# Mutating a minibinder against a SpoIIAA-like protein

The surface covered by the binder had two adjoining parts: the exposed edge of a β-strand, and a helix face that ran from mostly hydrophobic residues to a charged end. The target was a SpoIIAA-like protein from Xanthomonadaceae, and the binder was a 64-residue miniprotein. All structures and changes in binding were computed, and none was checked by experiment.

Target sequence: MAQASFQIVFSTHPFGLKARVRGEATFESTVAYWYAIVAELDKRPSAGLLLIDEMTGAPLSEEHWRQLVEMMKGGPLERLRIAHVKPMGLERIEYCEIFALEAGMHARVFTDEAEAVLWLRHGLS

Starting binder: SPPLIAFAKRVIRQLASGKLSPFESNMIAVYLLALFRDDEGEEERVYTYAELKKKAEEVLEALQ

Modelled complex:
Amino acid sequence: MAQASFQIVFSTHPFGLKARVRGEATFESTVAYWYAIVAELDKRPSAGLLLIDEMTGAPLSEEHWRQLVEMMKGGPLERLRIAHVKPMGLERIEYCEIFALEAGMHARVFTDEAEAVLWLRHGLS
Amino acid sequence: SPPLIAFAKRVIRQLASGKLSPFESNMIAVYLLALFRDDEGEEERVYTYAELKKKAEEVLEALQ
């Protein structure tokens, strides 16, 4: 049984807040690391988020992604570009992008960090 | 930008309502602990969920 666990490291990069998260993905751990991201953005506002998602385990269901996006409404994620990089592949992560866009968030998923950085840079121009 | 405290106000009101599930209470506590963590001057800020969750549970128990 997967345990809710993660480590997230925040740092600054030229086009926003960089976050690298690793651990075992469950609904609980995923919600928790997004709340940590939102807290960091509330503490240190930024125009962009570069999330390097190294979480392992089974992908969240479509319904869990929808619930997560609903929980994040009304916060800082509505005012910045979110580049969600999942180097190990995009299985079911596209639901995050779909539901975030429907909620008016500027989110996009990538497998390549360099491509994500370029996207963030162009959005800031 | 919108006042950064708007989301924090919503979270504080939810916590104060006394109507949150254990899951919701833990997540809100994680948010508040991360928000108020003293990390001035740190180049990299590191959070581990195990530590945040344990502290959140202790704080929530103390409030009961």
């Amino acid at each position: 049984m997967a345990q809710a666990s993660f480590q997230i490291v925040f740092s600054t990069h030229p086009f926003g807040l960089k976050a690298r998260v690793r651990g075992e993905a469950t609904f609980e751990s995923t919600v928790a690391y997004w709340y940590a991201i939102v807290a960091e953005l509330d503490k240190r506002p930024s125009a962009g988020l570069l999330l390097i998602d190294e979480m392992t385990g089974a992908p969240l269901s479509e319904e869990h992604w929808r619930q997560l996006v609903e929980m994040m409404k009304g916060g800082p994620l509505e005012r910045l570009r979110i580049a969600h990089v999942k180097p190990m592949g995009l299985e079911r992560i596209e639901y995050c992008e779909i539901f975030a866009l429907e909620a008016g968030m500027h989110a996009r998923v990538f497998t390549d960090e360099a491509e994500a950085v370029l996207w963030l840079r162009h959005g800031l121009s | 930008s919108p006042p950064l405290i708007a989301f924090a106000k919503r979270v504080i009101r939810q916590l104060a309502s006394g109507k949150l599930s254990p899951f919701e209470s833990n997540m809100i506590a994680v948010y508040l602990l991360a928000l108020f963590r003293d990390d001035e001057g740190e180049e990299e800020r590191v959070y581990t969920y195990a530590e945040l969750k344990k502290k959140a549970e202790e704080v929530l128990e103390a409030l009961q």

Each mutant was made from the best design so far, the incumbent, and compared with it.

## 1. Aspartate in place of Arg37

From what the model said, aspartate in place of Arg37 likely diminished binding greatly. The backbone of this binder loop residue had hydrogen-bonded to target Lys43, which aspartate only grazed. The reversed charge may have shifted the loop, and a new hydrogen bond from binder Tyr47 to that lysine did not compensate.

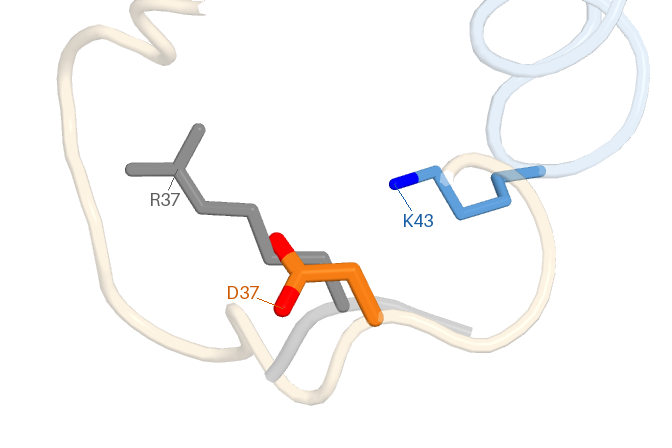
Aspartate (orange) in place of Arg37 (gray), with target Lys43 (blue). Throughout, dashed lines are the polar contacts of just the one model drawn; the text goes by what most predictions agree on, which may be fewer bonds.

## 2. Alanine in place of Leu35

According to the prediction, alanine in place of Leu35 made the binder worse at holding the target. From the binder's second helix, leucine had rested against target Ala39, Asp42 and Lys43, a patch that alanine was probably too short to cover. Binder Phe7 also lost contact with target Val38 and Gly75, and binder Arg10 lost its hydrogen bond to the backbone of target Met71.

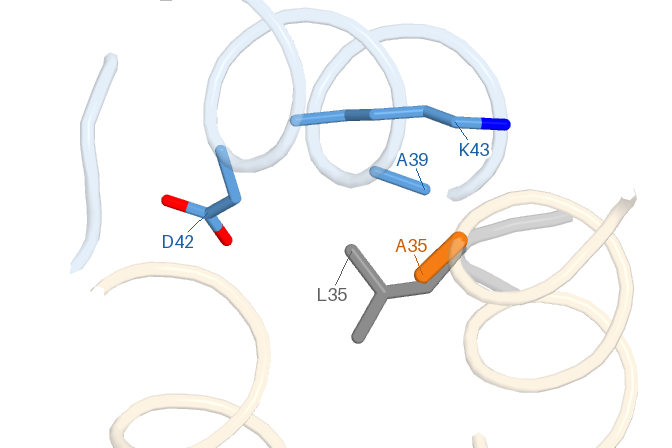
Alanine in place of Leu35, with target Ala39, Asp42 and Lys43.

## 3. Methionine in place of Arg45

Methionine in place of Arg45 was evaluated for its effect on binding, and the computed call was unfavorable. On the binder's strand, arginine had paired backbones with target Phe10 and formed a salt bridge with target Glu40. Methionine kept only packing against Phe10. Those losses apparently outweighed any relief from removing a positive charge near target Arg44.

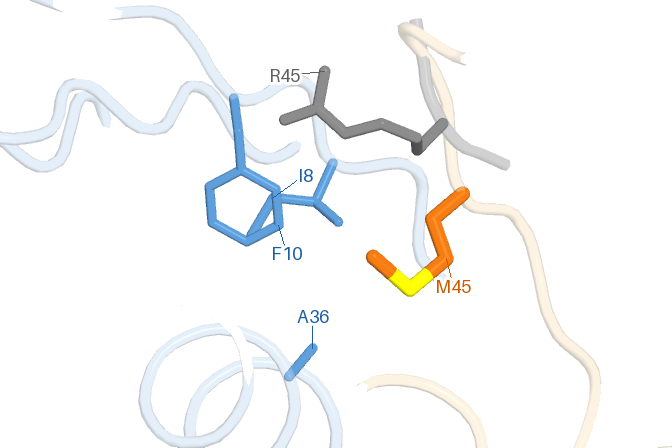
Methionine in place of Arg45, the old binder laid onto the new pose, with target Ile8, Phe10 and Ala36.

## 4. Aspartate in place of Leu35

The predicted binding verdict for aspartate in place of Leu35: greatly worsened. The mutant could not be placed reliably on the target, so its contacts were unknown. A carboxylate where leucine had met target Ala39, Asp42 and Lys43 would plausibly be costly to bury and be repelled by Asp42.

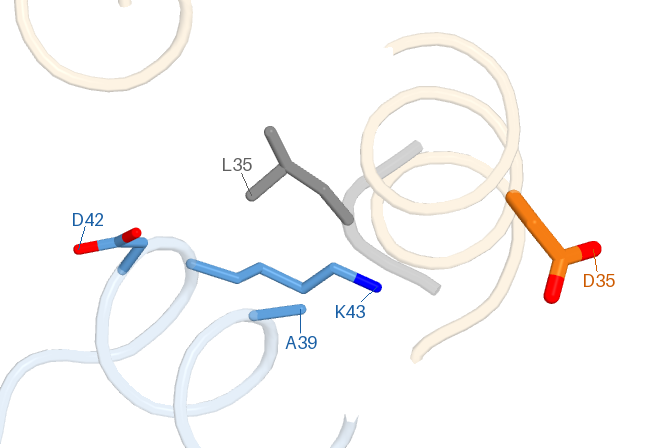
Aspartate in place of Leu35, laid onto the earlier design's pose, with target Ala39, Asp42 and Lys43.

## 5. Leucine in place of Arg37

In silico, affinity with leucine in place of Arg37 declined sharply relative to the incumbent. The backbone hydrogen bond to target Lys43 again disappeared, although binder Tyr47 gained a bond to that lysine and binder Arg45 settled against target Glu40. Since a neutral residue also fared badly, losing arginine probably mattered in itself.

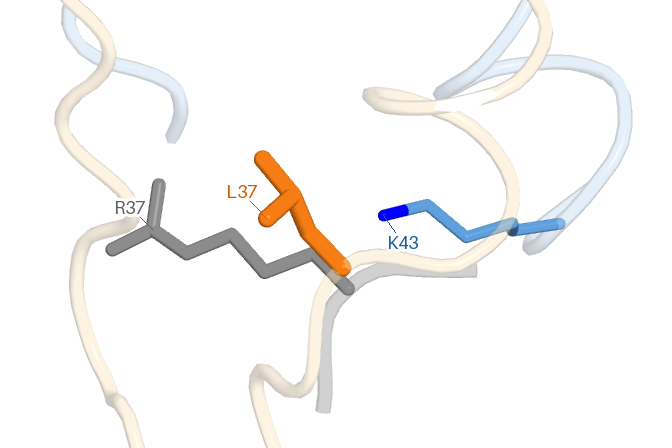
Leucine in place of Arg37, with target Lys43.

## 6. Phenylalanine in place of Arg37

The model indicated that phenylalanine in place of Arg37 likely weakened binding severely. No dependable bound arrangement emerged, leaving the fate of the bond to target Lys43 uncertain. Acidic, aliphatic and aromatic replacements had all done poorly, suggesting that arginine helped maintain the loop's binding shape.

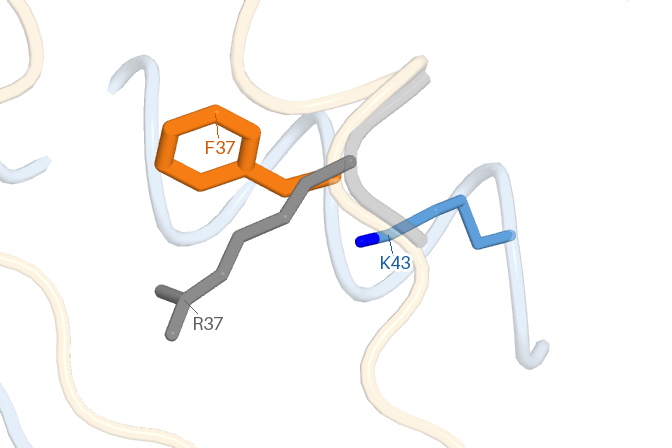
Phenylalanine in place of Arg37, with target Lys43.

## 7. Glutamine in place of Met27

Glutamine in place of Met27 was predicted to make the binder far worse at holding the target. Both side chains reached from the second helix to target Val31, Ala32 and Tyr35, and glutamine added hydrogen bonds to the target backbone at Glu28 and Ala32. These probably did not repay the cost of stripping water from an amide in a hydrophobic patch. Binder Phe7 also lost contact with target Tyr35, and binder Arg10 its bond to target Met71.

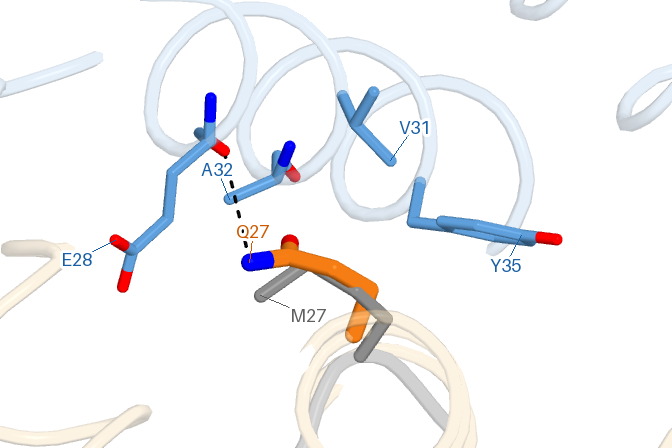
Glutamine in place of Met27, with target Glu28, Val31, Ala32 and Tyr35.

## 8. Phenylalanine in place of Arg45

When phenylalanine in place of Arg45 was assessed for binding, the predicted effect was unfavorable. The ring lay against target Ile8 and Phe10, but the salt bridge to target Glu40 and the backbone pairing with Phe10 were gone. As with methionine, hydrophobic contact seemed a poor exchange for these polar links.

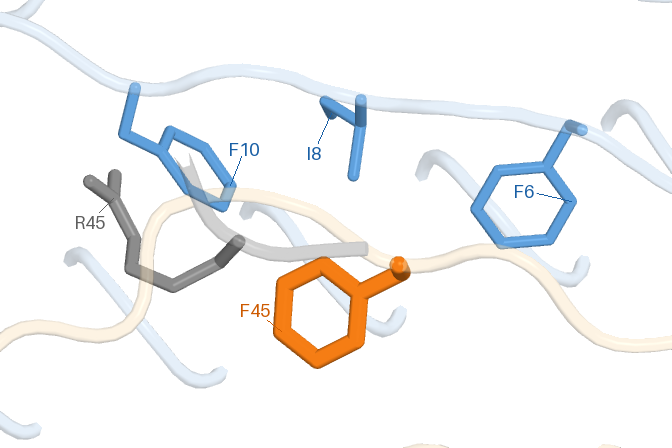
Phenylalanine in place of Arg45, the old binder laid onto the new pose, with target Phe6, Ile8 and Phe10.

## 9. Threonine in place of Val46

The computed binding verdict for threonine in place of Val46: worsened. This strand position touched target Gln7 and Val9 before and after, so the contacts alone gave no explanation. Threonine swaps one of valine's methyl groups for a hydroxyl, which may have suited the nonpolar Val9 less well.

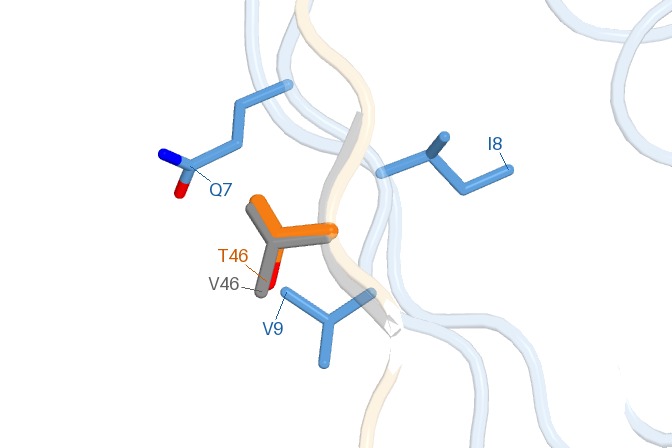
Threonine in place of Val46, with target Gln7, Ile8 and Val9.

## 10. Asparagine in place of Leu35

With asparagine in place of Leu35, modelled affinity fell far below the incumbent's. The mutant's position on the target was too uncertain to assign contacts. Because asparagine is neutral, repulsion could not explain every result here. The likelier common cause was the loss of leucine's hydrophobic bulk against the target helix.

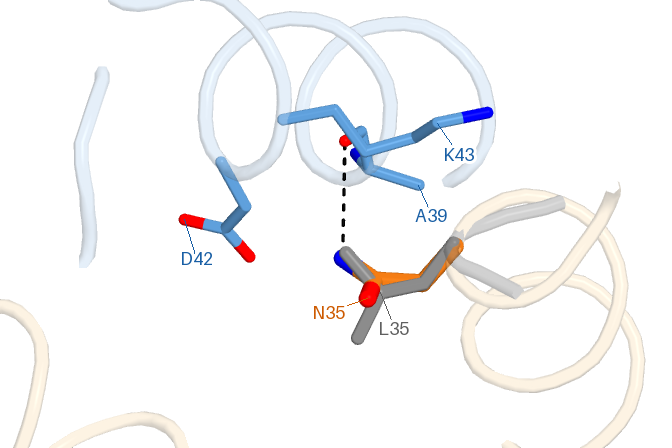
Asparagine in place of Leu35, with target Ala39, Asp42 and Lys43.

## 11. Serine in place of Ile5

From what the model said, serine in place of Ile5 likely enhanced binding greatly. Isoleucine, in the binder's N-terminal loop, had made no lasting target contact, whereas serine hydrogen-bonded to target Asp42. A small hydroxyl donor plausibly suited that carboxylate better than did binder Leu4, which stopped touching it. Elsewhere, binder Tyr47 gained a hydrogen bond to target Lys43, and binder Arg10 lost its bond to target Met71. This mutant replaced the starting design as the incumbent.

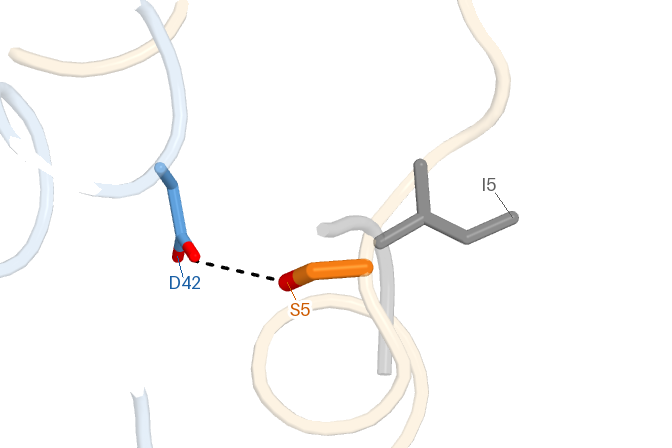
Serine in place of Ile5, with target Asp42.

## 12. Phenylalanine in place of Glu43

According to the prediction, phenylalanine in place of Glu43 left the binder much worse at holding the target. Both residues only skimmed target Phe10 and Ser11 from the loop before the binder's strand, with the ring also brushing target Thr12. The contacts did not explain the drop, though an exposed loop may favor a charged residue over a hydrophobic one.

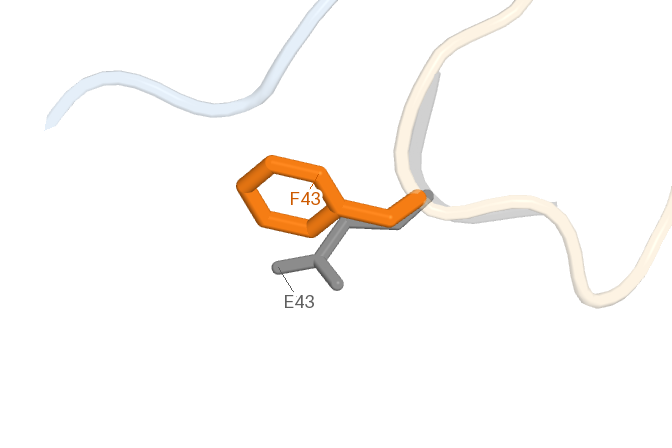
Phenylalanine in place of Glu43, with no target residue close enough to draw.

## 13. Valine in place of Leu33

Valine in place of Leu33 was evaluated for its effect on binding, and the computed call was favorable. Neither residue, in the second helix, kept steady contact with the target, but binder Leu52 now rested on target Phe6. The smaller side chain may have acted indirectly, letting the binder's third helix settle closer. The mutation was carried forward alongside binder Ser5.

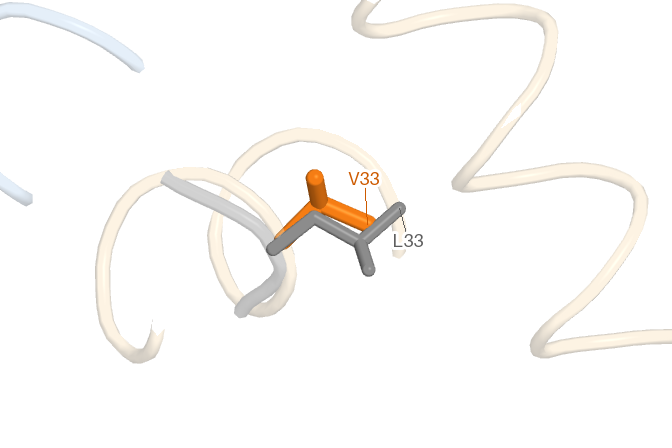
Valine in place of Leu33, with no target residue near enough to show.

## 14. Tyrosine in place of Phe7

The predicted binding verdict for tyrosine in place of Phe7: about steady. In the first helix, either ring lay against target Tyr35, Val38, Gly75 and Pro76. Tyrosine added contact with target Gly74 and hydrogen bonds to target Tyr35 and the Met71 backbone, perhaps only enough to offset burying its hydroxyl. The incumbent kept phenylalanine.

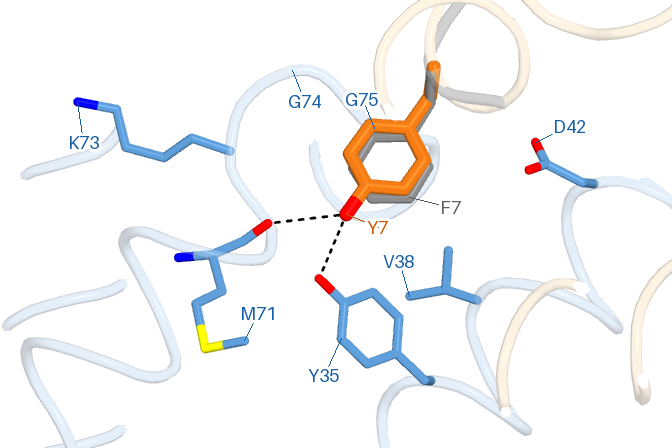
Tyrosine in place of Phe7, with target residues including Tyr35, Val38, Met71, Gly74 and Gly75.

## 15. Aspartate in place of Glu43

In silico, affinity with aspartate in place of Glu43 was roughly on par with the incumbent. Both acids made only glancing contact around target Phe10 and Ser11. Set beside the phenylalanine mutant, this suggested that charge or polarity mattered more than length. Glutamate stayed.

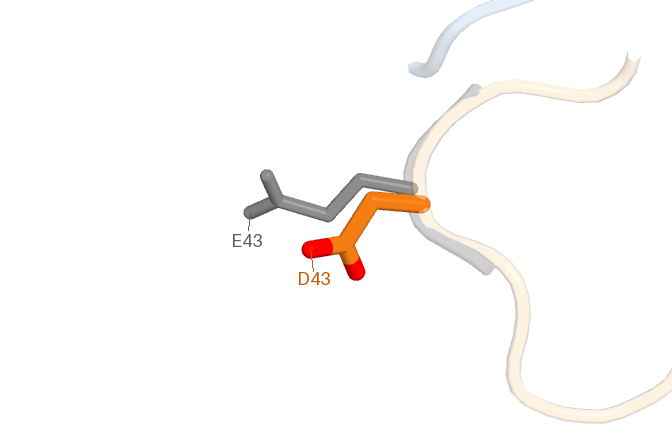
Aspartate in place of Glu43, with no target residue close enough to appear.

## 16. Threonine in place of Ser5

The model suggested that threonine in place of binder Ser5 likely had little effect on binding. Threonine preserved the hydrogen bond to target Asp42 and added packing against it. The shared hydroxyl appeared to be the useful feature, and serine was retained.

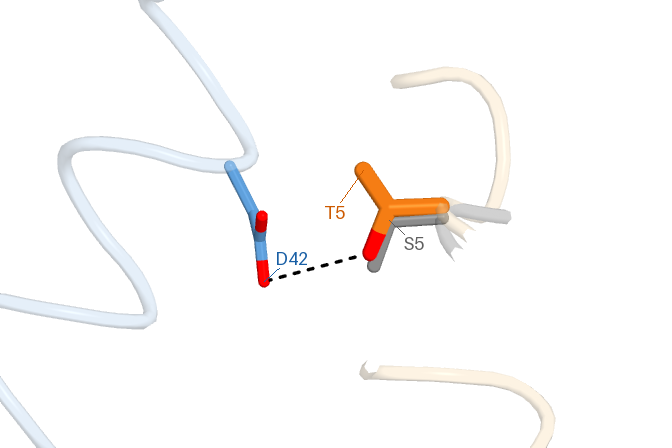
Threonine in place of binder Ser5, with target Asp42.

## 17. Methionine in place of Val46

Methionine in place of Val46 was predicted to leave the binder hardly better or worse at holding the target. Like valine, it lay against target Gln7 and Val9, although binder Thr48 lost contact with Gln7. Given the result with threonine here, nonpolar character seemed more important than exact shape. The incumbent was unchanged.

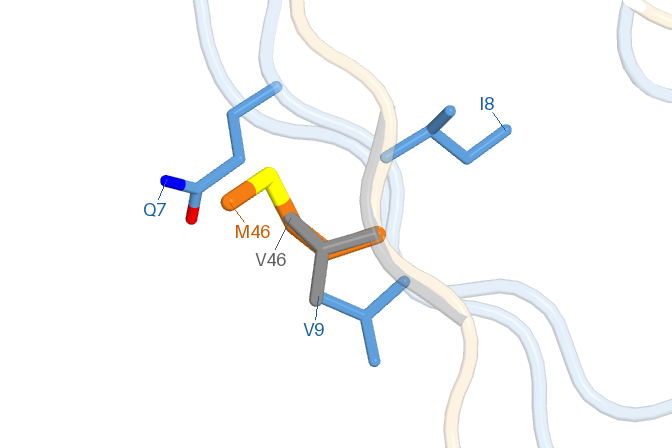
Methionine in place of Val46, with target Gln7, Ile8 and Val9.

## 18. Phenylalanine in place of Ala34

For phenylalanine in place of Ala34, the computed call on binding was strongly unfavorable. This second-helix residue kept its backbone hydrogen bond to target Lys43 and newly reached target Phe10 and Ala36. Binder Arg37 gained a salt bridge to target Glu40 but approached the like-charged Lys43. Along the binder's strand, Arg45 lost packing on target Phe10, Tyr47 its bond to Lys43, and Thr48 its contact with target Gln7. The ring probably crowded a junction that alanine fitted, and it was not kept.

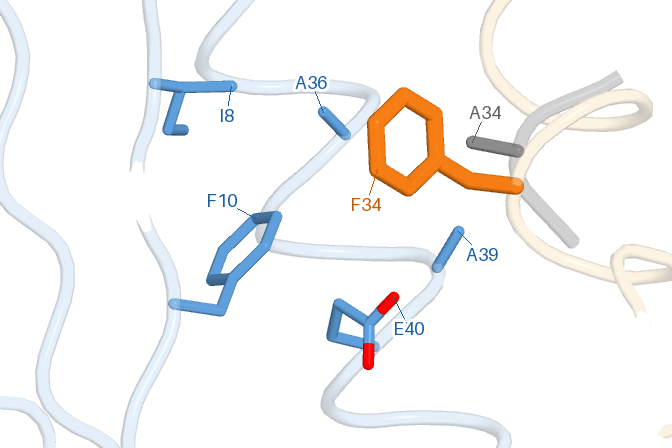
Phenylalanine in place of Ala34, with target Ile8, Phe10, Ala36, Ala39 and Glu40.

## The final design and the target's preferences

The best design carried serine in place of Ile5 and valine in place of Leu33. It was predicted to bind far better than the start, with a confidently modelled interface.

Final binder: SPPLSAFAKRVIRQLASGKLSPFESNMIAVYLVALFRDDEGEEERVYTYAELKKKAEEVLEALQ

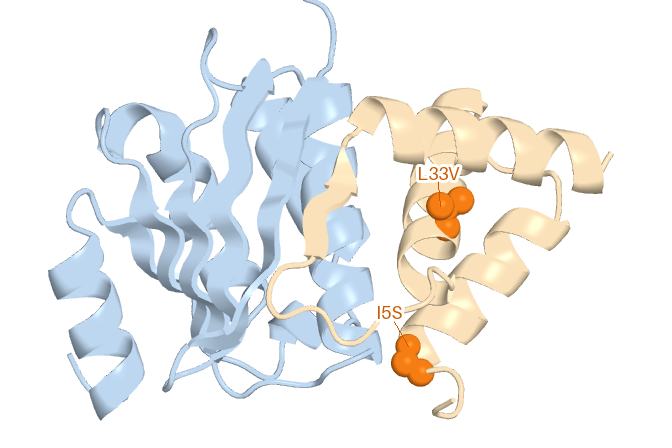
The final complex, with the target in pale blue, the binder in pale orange and the side chains that differ from the start as orange spheres.

Along the target helix, the predictions favored hydrophobic coverage by binder Phe7, Phe23, Met27, Tyr31 and Leu35, with tyrosine also accepted at position 7. At its charged end, they favored serine or threonine at binder position 5 for target Asp42, and arginine at position 37, whose backbone bonded to target Lys43. Binder Asp39, never varied, formed salt bridges with target Lys43 and Arg44.

Along the target strand, the modelled interface relied on binder Arg45, Tyr47 and Tyr49 pairing backbones with target Phe10, Ile8 and Phe6, respectively, with Arg45 also bridging to target Glu40. Elsewhere in the binder, the predictions favored a nonpolar residue at 46, an acid at 43, a small alanine at 34 and valine at 33. They argued against polar replacements at 27, 35 or 46, shortening Leu35, replacing Arg37 or Arg45, and bulky rings at 34 or 43, even where a mutation added contacts.